The target is an HD domain-containing protein from Bacteria candidate phyla, possibly a single domain of it: MAGLDVTALFEARGDGHYGEAVTQRDHALQCAALASRAGGDDELVLAALLHDLAHLAVPEGRETAERHHGHHGAALVAPFVPARVAWIIEHHVAAKRYLCAVDPVYLERLSPASVHSLAVQGGPLHREEAMAVAAHPWFPDALNVRRWDEEAKDPQAKTPPLSAWVPLLERYFGPQTLRRA

The starting design is a minibinder of 92 residues: MSDEEIEEIVDELVKFWKKMLKEDVEKDEELREYLRKAIRKAVKLMGEKEFLDLFEELRRGVRAGEKGDKGASERAEKKFRITLHKAMAVPD

Here is the predicted structure of the unmutated complex.
């Protein structure tokens, strides 16, 4: 199976902001750092690092990036990663919609971009949807990734560089290309 | 509130978002249906007068943003959008 050069995607397309205060690269690095500092295992850290990968892989079609980016990101990584990683990435949008349905404080604290994209994504989950997704054994992981996703918007944060994650990425995706190295 | 009045508000919202996002969302029927449902629920929960006052507050914020006060626009937008999302979170 040919690999996926994740670092090349970040190098080529990671400078976009998608309406947030940080670049997509910085956002991904902050999310991974949060997962690692929380004691997350390699799979959880990987899911956090890659949760928005679809934004880098689909250069146009903002509606796809907003509405379905969890599904598309999961599909990109699924051939290379354990099912748990792909599942978490696919459901991190459902985790946002769940939290908006059950936690009013979470909804009020969303960034303006996250509040806007919630409407595009279908709004807070309906009660039956929320109950169904919350029963899945990996849903607590998706909730963790979604909370870190919302925190990973700090223009002042200092994180390990992308190069720090190359060994983890190479374990699953094969060789990675870094232009700065 | 009539279906025609709701559609006019939805049209205004998606045109505003098109300008802000530089993305053509005017013909996104899934988004439009979400907004119609959210407006109907918000009007039912808070009343038509209070909802229209909120919408006029949004219009004022948008005009302030067009004159350079992006903070006023962002606050008004967030308040309006959160109100709609809260209405959608209330069980039927």
């Amino acid at each position: 199976m040919a690999g996926l050069d994740v670092t090349a995607l970040f190098e080529a397309r990671g400078d976009g902001h998608y309406g947030e205060a940080v670049t997509q690269r910085d956002h991904a690095l902050q999310c991974a750092a949060l997962a690692s500092r929380a004691g997350g295992d390699d799979e959880l850290v990987l899911a956090a690092l890659l949760h928005d990968l679809a934004h880098l892989a689909v250069p146009e079609g903002r509606e796809t990036a907003e509405r379905h980016h969890g599904h598309h990101g999961a599909a990109l990584v699924a051939p290379f990663v354990p099912a748990r990683v792909a599942w978490i990435i696919e459901h991190h949008v459902a985790a946002k919609r769940y939290l908006c349905a059950v936690d009013p404080v979470y909804l009020e604290r969303l960034s303006p971009a996250s509040v806007h994209s919630l409407a595009v994504q279908g709004g807070p989950l309906h009660r039956e949807e929320a109950m169904a997704v919350a029963a899945h054994p990996w849903f607590p992981d998706a909730l963790n990734v979604r909370r870190w996703d919302e925190e990973a918007k700090d223009p002042q944060a200092k994180t390990p560089p992308l190069s720090a994650w190359v060994p983890l990425l190479e374990r699953y995706f094969g060789p990675q290309t870094l232009r700065r190295a | 509130m009539s279906d025609e009045e709701i559609e006019e508000i939805v049209d205004e919202l998606v045109k505003f978002w098109k300008k802000m996002l530089k993305e053509d969302v005017e013909k996104d029927e899934e988004l439009r249906e979400y907004l119609r449902k959210a407006i109907r629920k918000a009007v039912k929960l808070m009343g038509e007068k209070e909802f229209l006052d909120l919408f006029e507050e949004l219009r004022r914020g948008v005009r302030a943003g067009e004159k350079g006060d992006k903070g006023a626009s962002e606050r008004a937008e967030k308040k309006f959008r959160i109100t709609l999302h809260k209405a959608m979170a209330v069980p039927d």

The site centers on a helical stretch of the target from P112 to V120, followed by a loop of G122, G123 and P124. Target L107 and E108 border this largely uncharged surface, and a more polar segment from G61 to R67 supplies a second patch. All structures and binding outcomes described here are computed, not measured.

In the E30->N/K78->A variant, predicted recognition of the target is far poorer than in the starting design. Binder E30 originally forms a salt bridge with target R67, while binder K78 lies against target V115 and hydrogen-bonds to the backbone of E108 and L110. Asparagine lacks the charge for the first role, and alanine lacks both the reach and the donor group for the second. The variant cannot be placed reliably on the target, and the two mutations' shares of the loss cannot be separated.

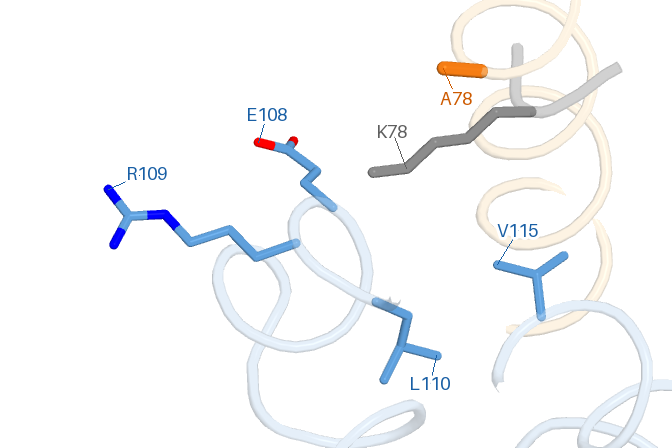
Binder K78->A beside target E108, L110 and V115, with the old side chain in gray, the new one in orange and target residues in blue. Only one of the repeated predictions is pictured each time, with dashes for its possible hydrogen bonds; the description keeps to bonds found in a majority of the models.

With Y34->N on the binder, computed affinity falls sharply relative to the starting design. The tyrosine, on helix 2, rests against target A119, G122 and G123, where small residues leave room for a broad side chain to approach the backbone. No dependable bound structure emerges for the variant, but asparagine is plausibly too short and polar to cover this surface.

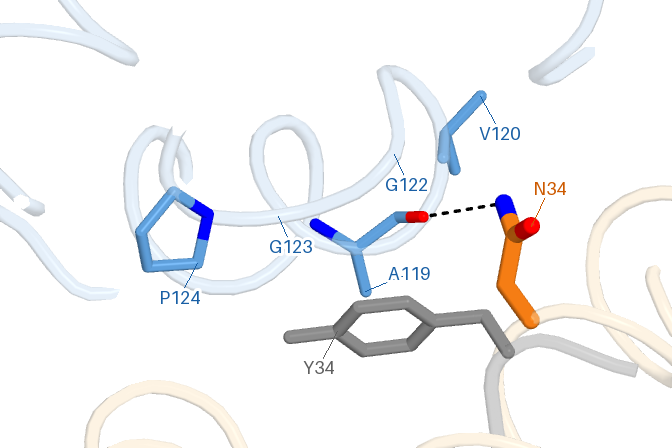
Binder Y34->N with target A119, G122 and G123.

On this prediction, W17->I/A89->L would make binding much stronger. On helix 4, binder A89 meets only target P124, whereas leucine reaches A101 as well. On helix 1, binder W17 lies against target H116, whereas isoleucine only grazes H116, A119 and V120. Nearby, binder L21 gains contact with target S117, and binder E23 loses contact with target R62 and comes close to E66.

The leucine may fill out a hydrophobic contact, and removing the bulky indole may let helix 1 settle, but neither mutation is tested alone. Both are carried forward in what is now the best design so far.

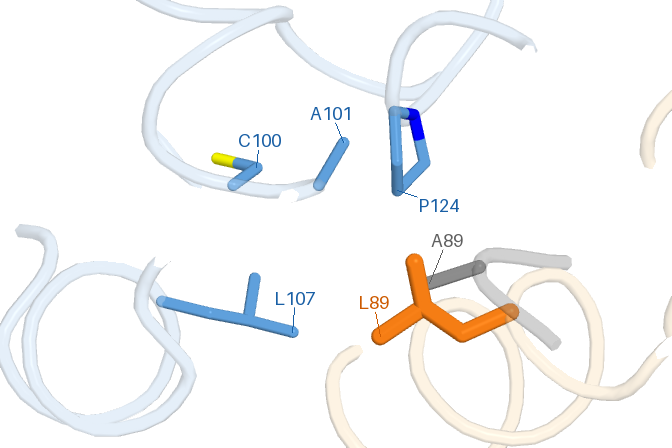
Binder A89->L with target A101, L107 and P124.

Modelled recognition is far poorer in the I82->V/H85->M variant than in the best design so far. Both positions lie on helix 4. Binder I82 contacts target E108 and V115, and binder H85 sits among target L107, L118 and A119 while hydrogen-bonding to the backbone of V115. Valine shortens the first side chain, and methionine cannot donate the hydrogen bond of the second. Either could matter, and the variant yields no trustworthy pose to distinguish them.

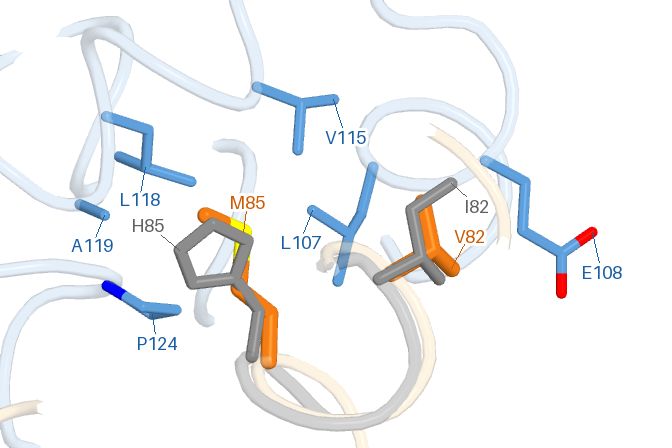
Binder I82->V/H85->M with target L107, E108, V115, L118 and A119.

The V25->I mutation lowers predicted affinity relative to the best design so far. This binder residue lies in the loop after helix 1 and only brushes target V120, whether it is valine or isoleucine. The contacts do not explain the cost of the extra carbon.

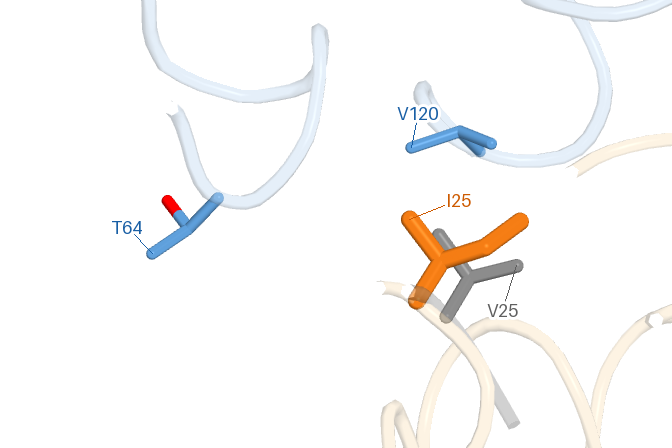
Binder V25->I with target T64 and V120.

E30->W is expected to make binding weaker. Tryptophan on binder helix 2 still lies against target R67, as the glutamate does, but the salt bridge is gone. An aromatic ring can pair favorably with arginine, yet here that contact appears to be worth less than a complementary charge. The glutamate stays.

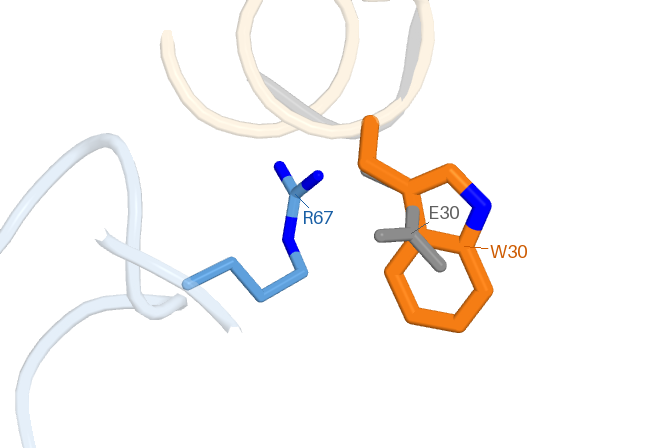
Binder E30->W with target R67.

In the F16->I variant, the target is predicted to be recognized better. Binder F16, on helix 1, has no consistent contact with the target, and isoleucine makes only glancing contact with target H116. Meanwhile, binder I82 loses its contact with target V115. These changes do not readily account for the gain, which might instead reflect how helix 1 fits within the binder. F16->I joins W17->I and A89->L in the best design so far.

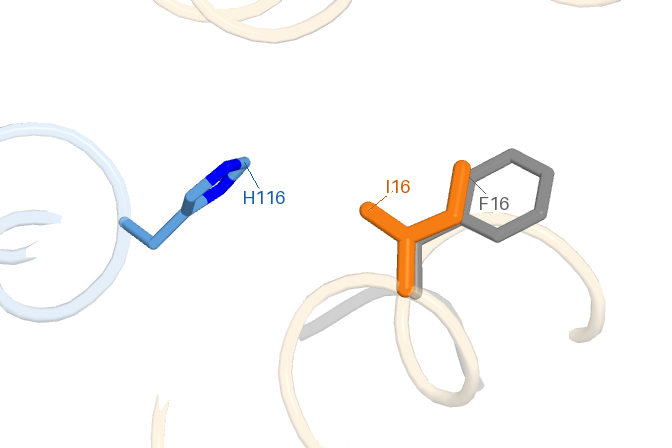
Binder F16->I with target H116.

With Y34->L, computed affinity roughly matches that of the best design so far. Leucine keeps the contacts with target A119 and G122 but gives up G123, and binder E23 gains contact with target E66. Set beside the asparagine result, this suggests that the position needs nonpolar bulk more than an aromatic ring or a hydroxyl group, since leucine and asparagine have similar shapes and differ chiefly in polarity. The tyrosine is retained.

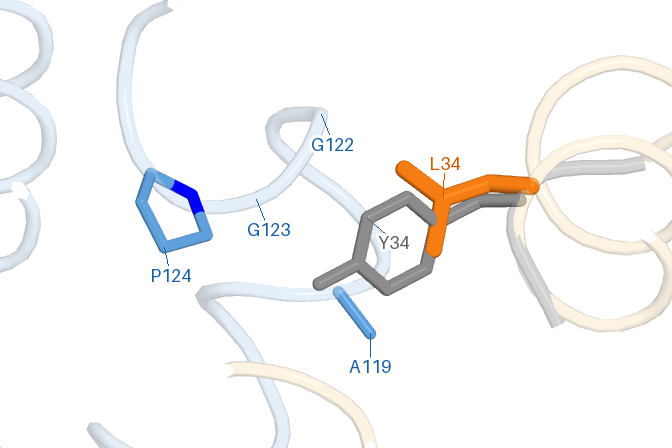
Binder Y34->L with target A119, G122 and G123.

According to the prediction, H85->L would weaken binding greatly. Binder H85 here touches target L107, L118, A119 and P124 and hydrogen-bonds to the V115 backbone. Leucine keeps only L118 and P124, and binder I82 also loses target E108. New contacts from the binder loop, K22 with target E60 and G61 and E23 with target E63, do not make up the difference. Histidine seems to suit this position because one ring provides both packing surface and a partner for a backbone carbonyl.

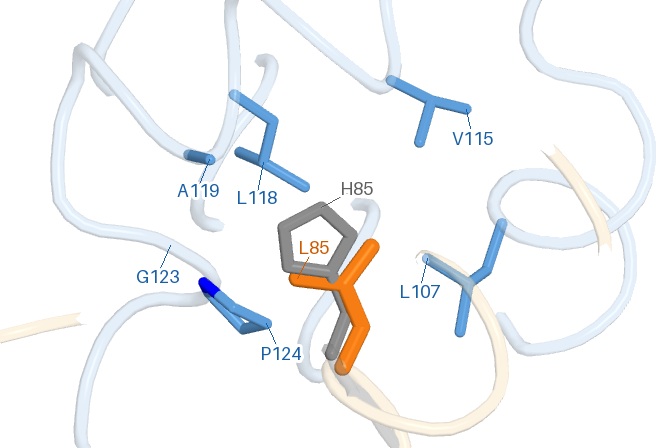
Binder H85->L with target L107, V115, L118, A119 and P124.

In the I82->K variant, modelled recognition is far poorer. Binder I82 simply rests against target E108, whereas lysine adds a salt bridge to it, a hydrogen bond to its backbone and contact with target V115. At the same time, binder K78 loses its own hydrogen bond to that backbone and its contact with V115. The two lysines, one helical turn apart, may be competing for the same partners. A new residue can thus look well connected while displacing a useful neighbor.

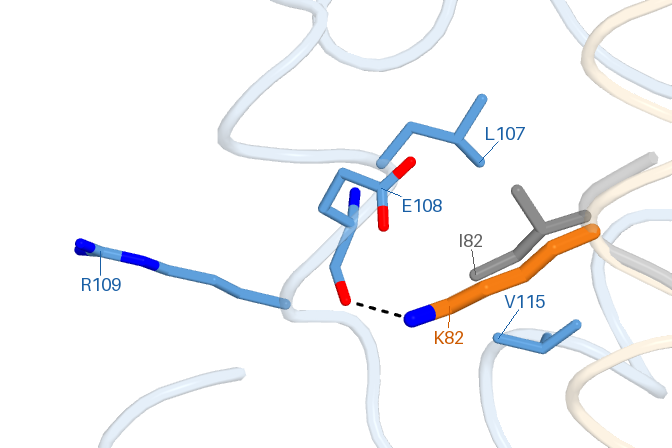
Binder I82->K with target E108 and V115.

For E30->L/Y34->I, predicted affinity drops far below that of the best design so far, and the bound arrangement is uncertain. Leucine cannot reproduce the salt bridge from binder E30 to target R67. Isoleucine, branched close to the backbone, may fit target A119, G122 and G123 less well than binder Y34 does. Tolerance of leucine at position 34 need not extend to its isomer, although this pair of mutations cannot settle the point.

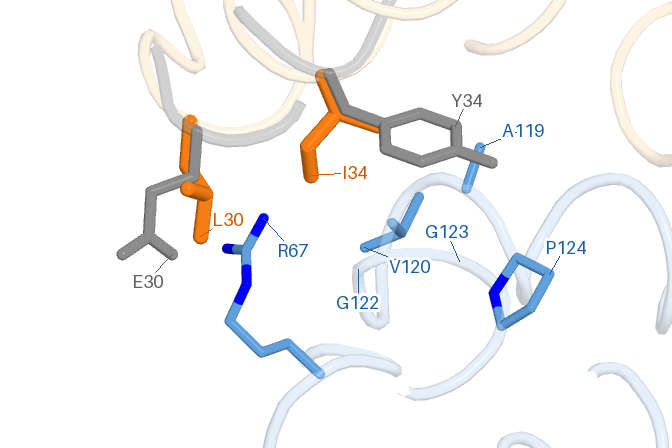
Binder E30->L/Y34->I, laid onto the earlier design's pose, with target R67, A119, G122 and G123.

On this prediction, E77->L would make binding weaker. Binder E77, on helix 4, hydrogen-bonds to target H116. Leucine remains in contact with the histidine but cannot accept a hydrogen bond, so the result suggests that this approach to the ring is better served by a polar partner.

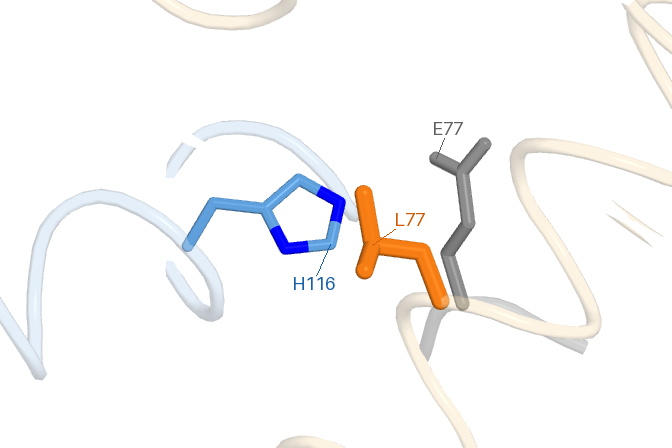
Binder E77->L with target H116.

Computed recognition of the target is far poorer in the D28->R/K86->Y variant. Binder D28, in the loop before helix 2, forms a salt bridge with target R67, and binder K86, on helix 4, forms one with target E108. The first mutation would bring like charges together, and the second removes a complementary charge. Both are plausible liabilities, but they are changed together and the variant has no well-defined position on the target.

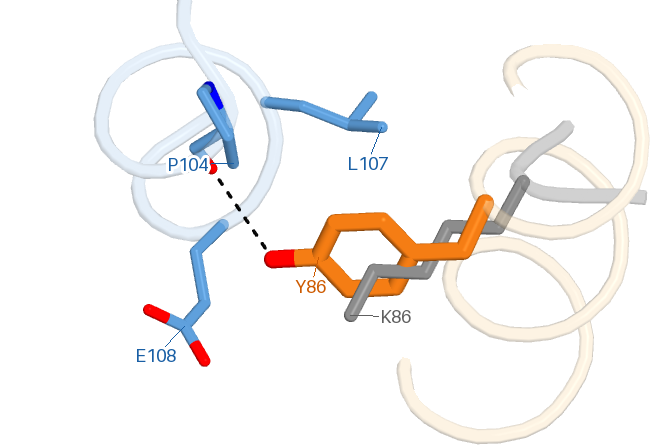
Binder K86->Y with target P104, L107 and E108.

With R81->L on the binder, predicted affinity increases relative to the best design so far. In that design, this helix 4 arginine lies against target V115, without the hydrogen bond to target H116 that it makes in the starting design. Leucine contacts both V115 and H116, and binder I82 regains its contact with V115. A compact hydrophobic residue probably covers this surface without the cost of partly burying a charge. The mutation is carried forward.

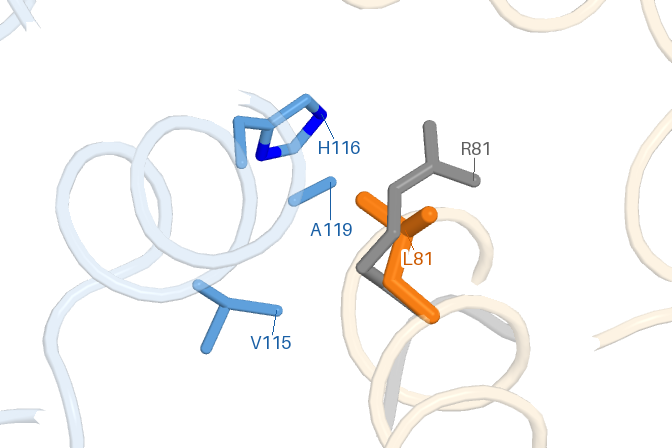
Binder R81->L with target V115, H116 and A119.

K22->E is expected to leave binding about the same. The lysine, in the binder loop after helix 1, just skims target G61, and glutamate is similarly marginal beside target Y18 and G19. Neither forms a salt bridge with the target, which fits a peripheral position indifferent to the charge reversal. The lysine is kept.

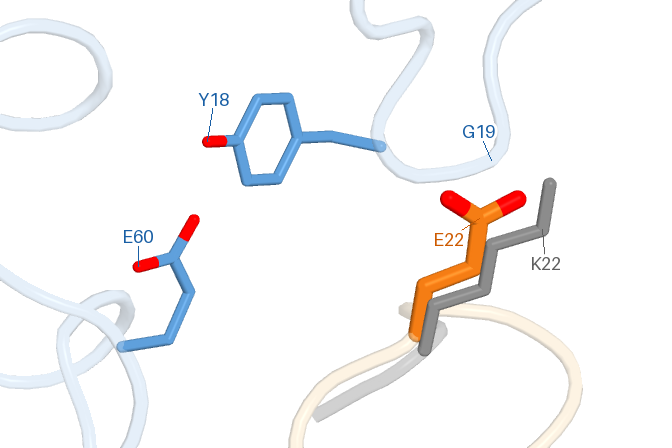
Binder K22->E with target Y18, G19 and E60.

The best design overall carries F16->I/W17->I/R81->L/A89->L and is predicted to bind far better than the starting design, with a confidently modelled interface. Its sequence is: MSDEEIEEIVDELVKIIKKMLKEDVEKDEELREYLRKAIRKAVKLMGEKEFLDLFEELRRGVRAGEKGDKGASERAEKKFLITLHKAMLVPD

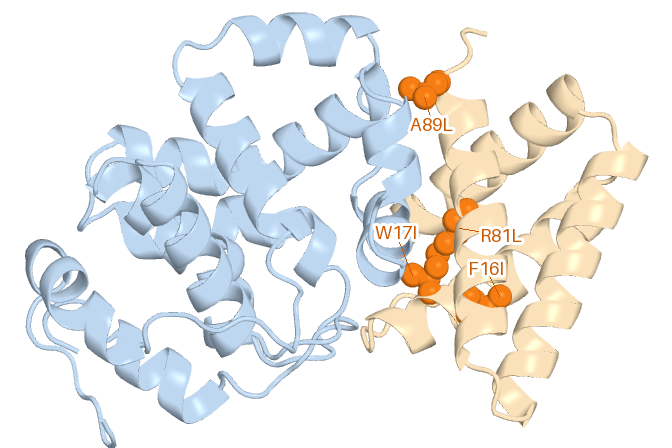
The final complex, with the target in pale blue, the binder in pale orange and the side chains that differ from the start as orange spheres.

The predictions favor a binder that covers the target's central helical stretch with aliphatic side chains while keeping specific polar partners among them. On binder helix 4, this means L81 against target V115 and H116, I82 against target E108 and V115, and a histidine at 85 that both packs and hydrogen-bonds to the target backbone. Binder E77 is preferred to leucine as a partner for target H116, and binder K78 appears useful at the backbone of target E108 and L110, though it is never mutated alone. Binder L89, beside target A101 and P124, is favored jointly with I17, and isoleucine is preferred to phenylalanine at 16.

Elsewhere, the predictions favor tyrosine or leucine at binder position 34, over target A119 and G122, and acidic residues facing target R67, with clearer evidence for binder E30 than for D28. They disfavor removing that negative charge, placing a small polar residue at 34, replacing H85 with a purely hydrophobic side chain, enlarging V25 to isoleucine, or adding a lysine at 82 beside the one at 78.